# Shaping a minibinder for a Corynebacterium protein

The target is a Corynebacterium protein containing a mycothiol-dependent maleylpyruvate isomerase metal-binding domain. The site spans helices and loops, mixing hydrophobic surface with positively charged side chains.

Target sequence: MSFASSEREKLGALLLELGPDAPTLLDGWRTRDLAAHLYVREQRLPWIAGAFVQALAKGLDREMEAAKRRPYEEVVADWLSGANPVVSALFGPANEGEHFIHHEDVRRAQENPEPRELSAATQAKLLKLAKRYGKMTLRKAPVPVILTPEHLPPVTLGERAGVADKGNRVVRVFGAPAELLLWVTGRTSAAQVRVDGADLLAGYDITLG

Starting binder, 68 residues: DDDDEEIAKEAKEDFKEFANYSIDDLIFYISFLLSFPPGAGKSSSPLTVKKHKTLLETYILALIKKLA

Computed backbone of the complex, before any changes:
Amino acid sequence: MSFASSEREKLGALLLELGPDAPTLLDGWRTRDLAAHLYVREQRLPWIAGAFVQALAKGLDREMEAAKRRPYEEVVADWLSGANPVVSALFGPANEGEHFIHHEDVRRAQENPEPRELSAATQAKLLKLAKRYGKMTLRKAPVPVILTPEHLPPVTLGERAGVADKGNRVVRVFGAPAELLLWVTGRTSAAQVRVDGADLLAGYDITLG
Amino acid sequence: DDDDEEIAKEAKEDFKEFANYSIDDLIFYISFLLSFPPGAGKSSSPLTVKKHKTLLETYILALIKKLA
């Protein structure tokens, strides 16, 4: 079973356990909104991906509303059935990140959230994802940002700012790769990390890059 | 209006950068931005919503150019 499939099954089970009105870390989104998003992203959007940016955005809104009108358990079950082989081939790498991050978005919005215990192999995979997302979200960072996991090589992001000429002013983020992934994708309050030099990122919106 | 000019200037520069990305990277980043729809996450100002929409549109235009 692939990592993406494993996270899909775990997130699906959690969504069904909690029902449609549980909170998520996404402001204004309950589990109903998140389930609709996952369904639309994987089952509907690939078929309406088109030439026009505005048509895609309007199509997303329409498909989201349609999905939210369906019985919740049916939407989750349809998502769990998996994307067709063509969609899976095109979106597979993105699904690993999507499924993990939204699984944590739901888990960490509940009472008494705790990080999961994850294997070393999973943490290595999550660090690679953190690097890939961080290349986008931190590309315009005013200083370099160094992700510093305990047992893996650090990852440098925000390299546009230049490292050598700024007197070593960098932001350092310490935490498990899973937490670093949440941090670089904008879950900065929920991520259990230590940030050295956080003031150097004041005003920078990490979610927009 | 000053915000609109700055957003458009950034989008033009971003498009030049994104046009050099691989198709795989463009799909990956578009997928991420679709996971962060306007209004999701923290409090979303009208400016934040517009920046998010513009960034997503810029990635999609870069992908369309590569496929054409």

Binder helix 1 presents acidic residues to target R139, K140 and R160. Helix 2 crosses the centre of the site, near target A94, Y133 and M136, while the following loop and helix 3 meet the edges.

Every structure and outcome here is a prediction, with no binding measurements behind it. Each candidate is built on the best design so far and compared with it.

## Helix 2 and the charged edge

With D14→P + D24→S + S31→I, predicted affinity falls sharply. On helix 2, S24 gains a hydrogen bond to target R132, and I31 settles against target R41, F91, A94 and E98. On helix 1, however, P14 gives up the salt bridges to target R139 and K140. That loss, along with proline's tendency to disrupt helices, may outweigh the gains.

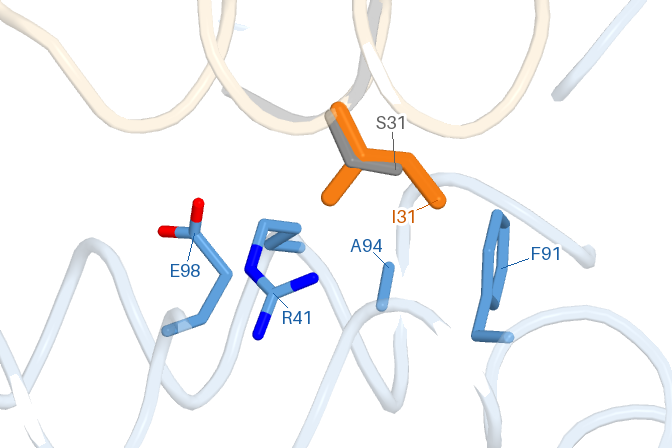
S31→I near target R41, F91, A94 and E98, with the old side chain gray, the new one orange and target residues blue. Only one of the repeated predictions is pictured each time, with dashes for its possible hydrogen bonds; a bond that most other predictions lack is treated as absent in the text.

E17→D + G41→A leaves predicted binding essentially unchanged. The shorter acid on helix 1 still pairs with target R160 but no longer with R139, and the loop swap removes a faint contact with target D27. Both lost contacts appear dispensable. The starting binder remains the best design so far.

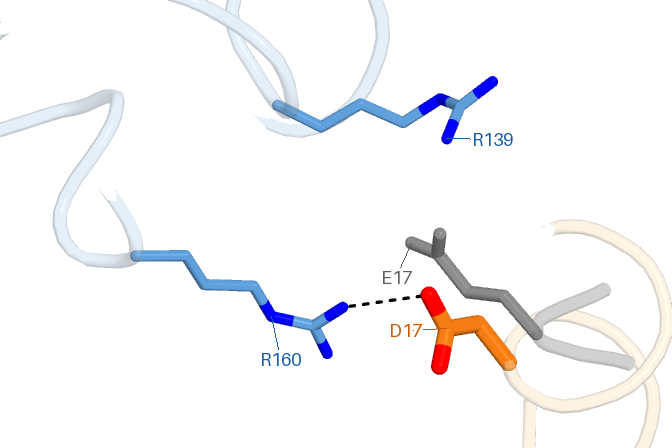
E17→D beside target R139 and R160.

For F18→Y + Y29→K, predicted binding is greatly reduced. Binder F18 originally rests on target R139, and Y29 on target M136. The candidate cannot be placed reliably on the target, so there are no new contacts to explain the result.

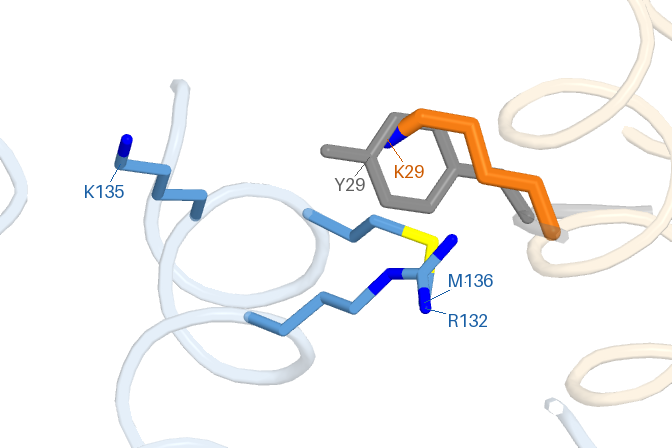
Y29→K with target R132, K135 and M136.

Predicted affinity rises with S31→N + S35→A + L61→A. Where S31 only grazes the surface, N31 hydrogen-bonds to target R41 and lies against F91 and A94. Binder A35 loses serine's hydrogen bond to target E98, but its backbone bonds to target H37 and H102. On helix 3, A61 lets go of target V53. Better seating of helix 2 is a plausible cause, and all three swaps carry forward.

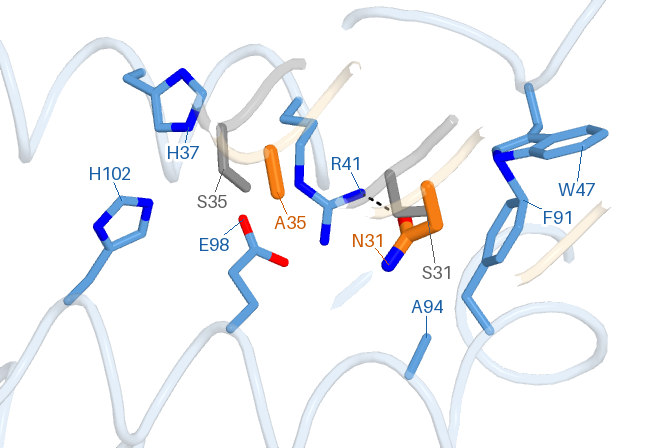
S35→A and S31→N among target H37, R41, F91, A94, E98 and H102.

D14→Q + N31→W makes predicted affinity fall steeply. Neutral Q14 cannot maintain the salt bridges to target R139 and K140. The tryptophan spreads beyond asparagine's contacts to target E42, V87 and N95, so broader contact is no guarantee of improvement. Lost charge, added bulk or both could be responsible.

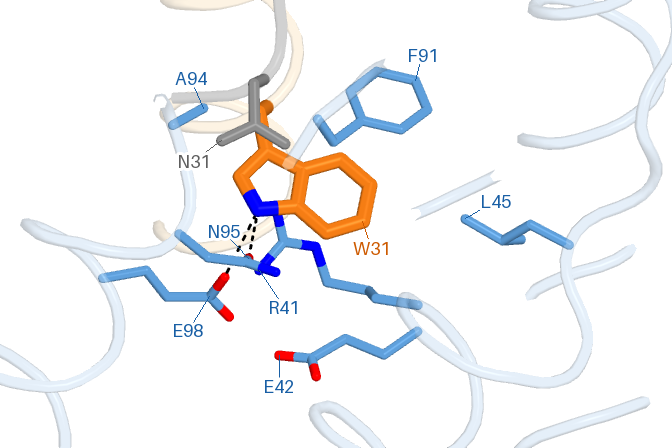
N31→W amid target R41, E42, F91, A94, N95 and E98.

## The hydrophobic face and the end of helix 2

Predicted binding is improved by Y29→N + K42→Q + I64→K. Binder N29 stays against target M136, while Q42 in the loop loses lysine's hydrogen bond to target T207. On helix 3, I64 has no lasting contact by this stage, whereas K64 reaches target F52. Lysine's long carbon chain can lie along an aromatic ring, which may contribute. All three swaps are kept.

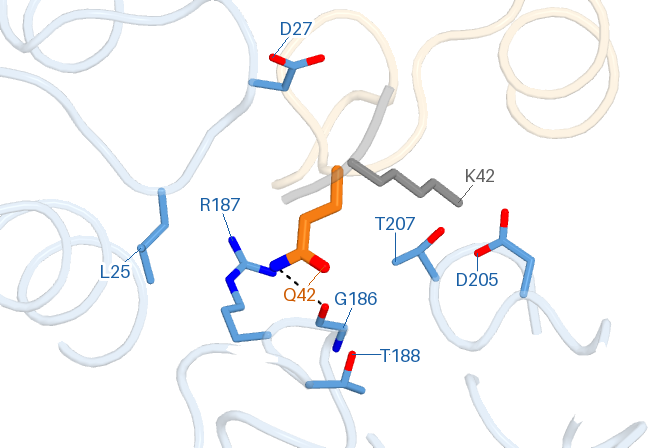
K42→Q near target D27, G186, T188 and T207.

After I27→N + N29→Y, predicted binding is about the same, and neither swap is kept. Binder N27 largely withdraws from target F91, and position 29 touches target M136 with either side chain. This hints that the preceding gain owes little to position 29, although opposing effects could cancel here.

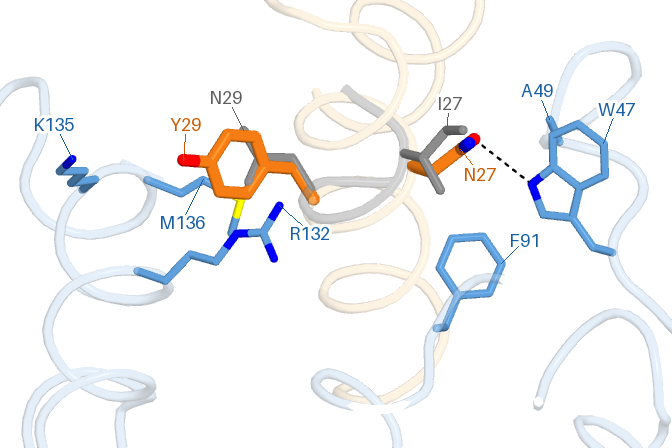
N29→Y and I27→N with target W47, F91, R132 and M136.

F18→D + A35→P brings a large fall in predicted affinity. D18 replaces aromatic packing against target R139 with a salt bridge. P35 touches target W29 and H37, but alanine's backbone hydrogen bonds to target H37 and H102 disappear, and binder F36 leaves target I101 and H102. Proline's rigid ring may distort the end of helix 2.

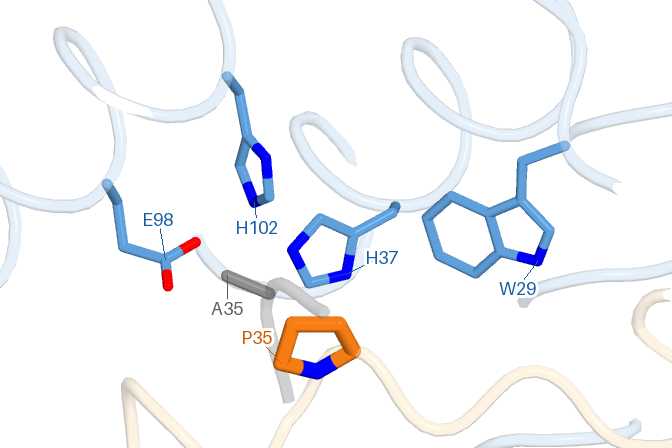
A35→P near target W29, H37, E98 and H102, with the old binder laid onto the new pose.

With F28→M + A35→V, predicted binding is reduced. M28 retains the ring's contacts with target R132 and Y133 but misses A94, and binder D25 loses its salt bridge to target R132. V35 has the same partners as alanine. Methionine may fill the space less well, or branched valine may suit the helix poorly.

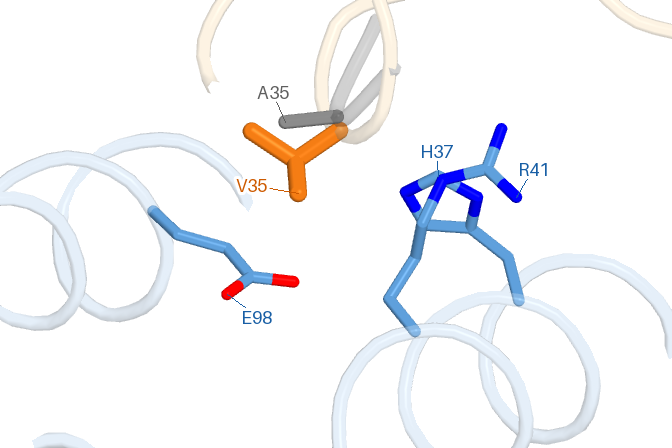
A35→V beside target H37, R41 and E98.

Predicted affinity rises for F32→Y + L34→E. Y32 occupies the same patch as phenylalanine, formed by target Y133, M136, T137 and T185. E34 trades leucine's hydrophobic contacts with target W47 and L56 for a salt bridge to target R41. Charge pairing may help, but its effect cannot be separated from that of the tyrosine. Both swaps carry forward.

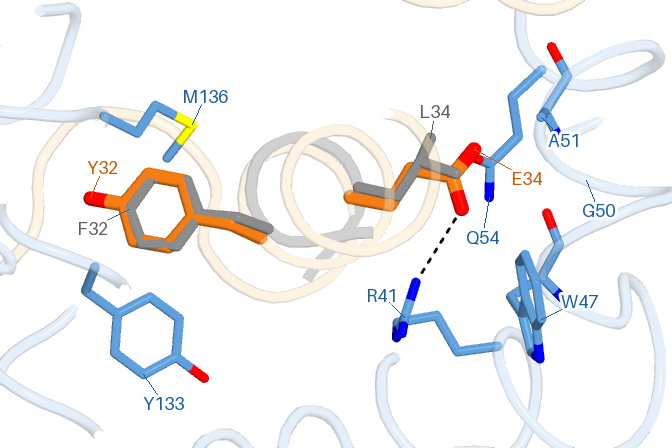
F32→Y and L34→E with target R41, W47, Y133 and M136.

The candidate E10→T + N31→D shows no clear change in predicted binding. T10 gives up the helix 1 salt bridge to target K140. Binder N31, now lying against target W47 and A94, becomes an acid that pairs with target R41 and hydrogen-bonds to W47, yet sits close to the target's negative E98. Gains and penalties may balance, and the swaps are set aside.

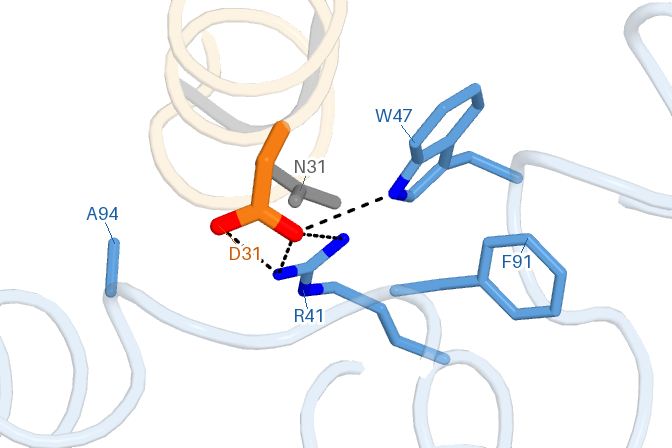
N31→D near target R41, W47, F91 and A94.

## The loop, helix 3 and the central patch

A35→S + F36→L improves predicted binding. The restored serine keeps the backbone hydrogen bond to target H102, though not to H37. In the loop, F36 lies against target E98, I101, H102 and Y133, whereas L36 meets target T207. Binder Y32 also gains a hydrogen bond to the backbone of target T185, and binder P37 reaches target L26. The smaller leucine may let this region settle more favorably. Both swaps are kept.

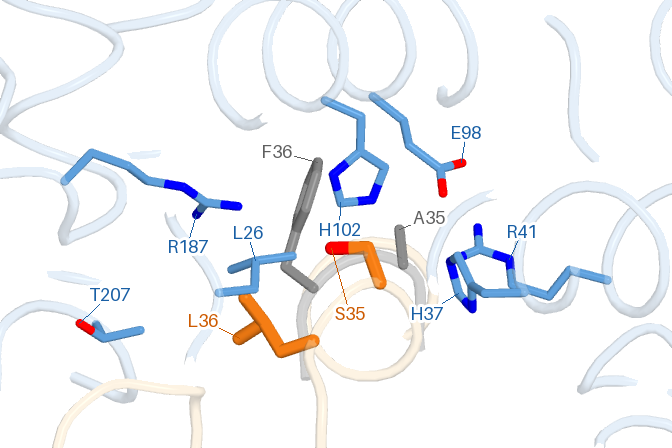
F36→L and A35→S among target L26, H37, E98, H102 and T207.

Predicted binding is strongly reduced by N29→H + E34→P. Position 29 still touches target M136. Binder E34 by now rests against target W47, while P34 only brushes target H37, and neighbouring S35 loses its backbone bond to target H102. Proline lacks the amide hydrogen a helix uses, making it the likelier cause.

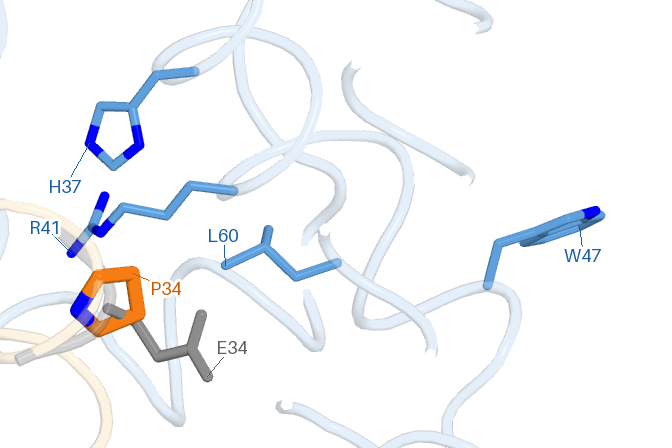
E34→P with target H37, R41, W47 and L60.

With L55→V + Y59→R, predicted affinity falls a long way. These helix 3 residues originally cover target L208 and M136, respectively, and neither replacement holds a lasting contact. Binder H52 also leaves target L208, and Y32 leaves target M136. Valine may be too short, and arginine too polar, for this hydrophobic surface.

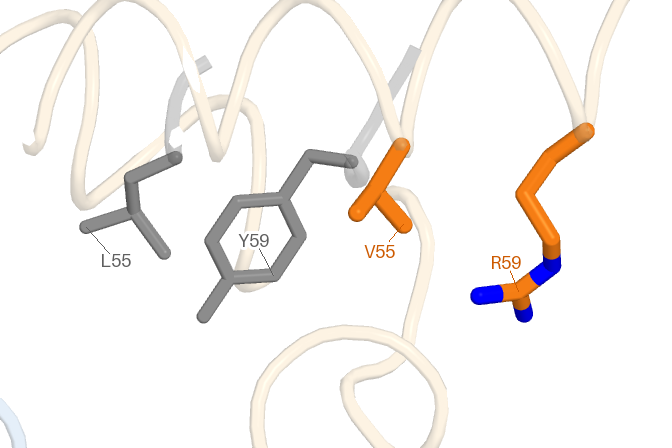
Y59→R and L55→V, with the old binder laid onto the new pose and no target residue close enough to draw.

E17→A + Y21→L + Y32→H leaves predicted binding roughly unchanged. A17 drops the salt bridges to target R139 and R160, and L21, in the loop after helix 1, loses a glancing contact with R139. H32 preserves most of tyrosine's packing and its hydrogen bond to the backbone of target T207, suggesting that a smaller aromatic ring can serve. These swaps are not kept.

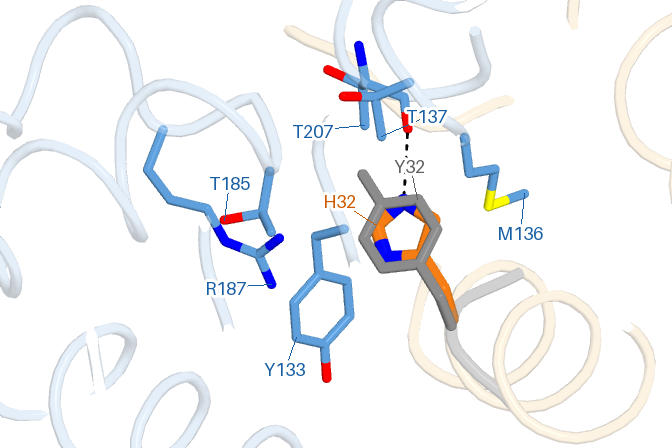
Y32→H against target Y133, M136, T137, T185 and T207.

For Y21→T + Y32→L + S44→T, predicted binding is greatly reduced. In the loops, T21 loses the faint contact with target R139, and T44 sits more firmly against target D27. L32 touches target Y133, M136 and L208, but loses T137 and the hydrogen bonds to the target backbone at T185 and T207. Binder L36 and P37 also shed contacts. Losing the ring is the likeliest explanation, since phenylalanine serves here without those hydrogen bonds.

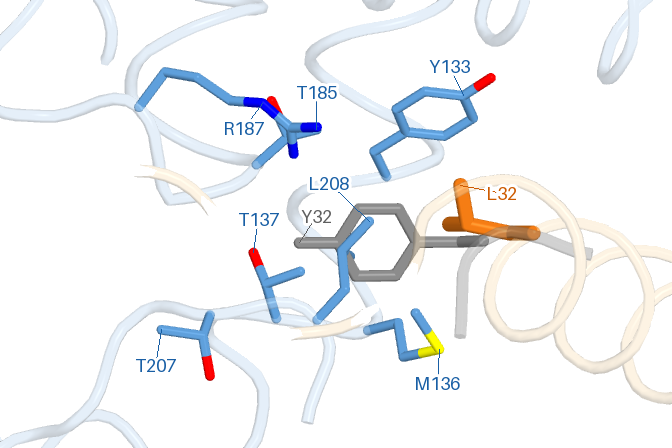
Y32→L near target Y133, M136, T137, T185, T207 and L208.

## The interface as a whole

The best design overall is the one produced by A35→S + F36→L. It differs from the start by Y29→N + S31→N + F32→Y + L34→E + F36→L + K42→Q + L61→A + I64→K. Its predicted binding is greatly improved, and its interface is modelled with confidence.

Final binder: DDDDEEIAKEAKEDFKEFANYSIDDLIFNINYLESLPPGAGQSSSPLTVKKHKTLLETYIAALKKKLA

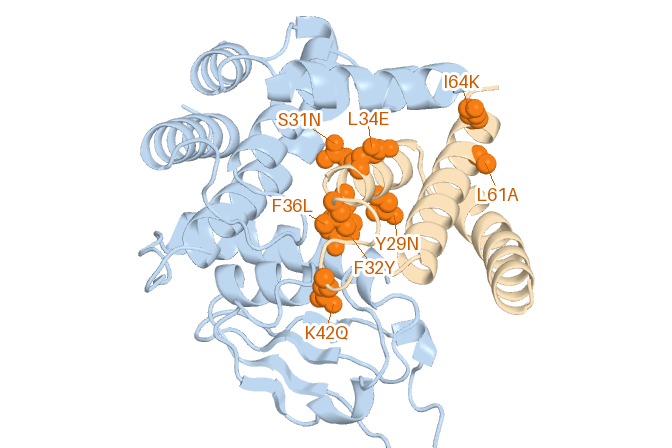
The final complex, with the target pale blue, the binder pale orange and side chains that differ from the start as orange spheres.

Because the swaps come in groups, preferences at single positions remain inferences. The predictions favor an interface carried by binder helix 2, with F28 against target A94, R132 and Y133, and an aromatic ring at position 32 against target Y133, M136, T137 and T185. They also favor a compact polar residue at binder position 31 facing target R41, glutamate at 34, and alanine or serine at 35, whose backbone meets target H102.

Around this centre, the preferred binder has leucine at 36, hydrophobic L55 and Y59 over target L208 and M136, and an acid at 14 for target R139 and K140. Binder positions 10, 17 and 27 appear more forgiving.

The predictions argue against proline at binder positions 14, 34 or 35, bulky hydrophobic residues at 31, removing the rings at 28 or 32, and weakening the hydrophobic pair at 55 and 59.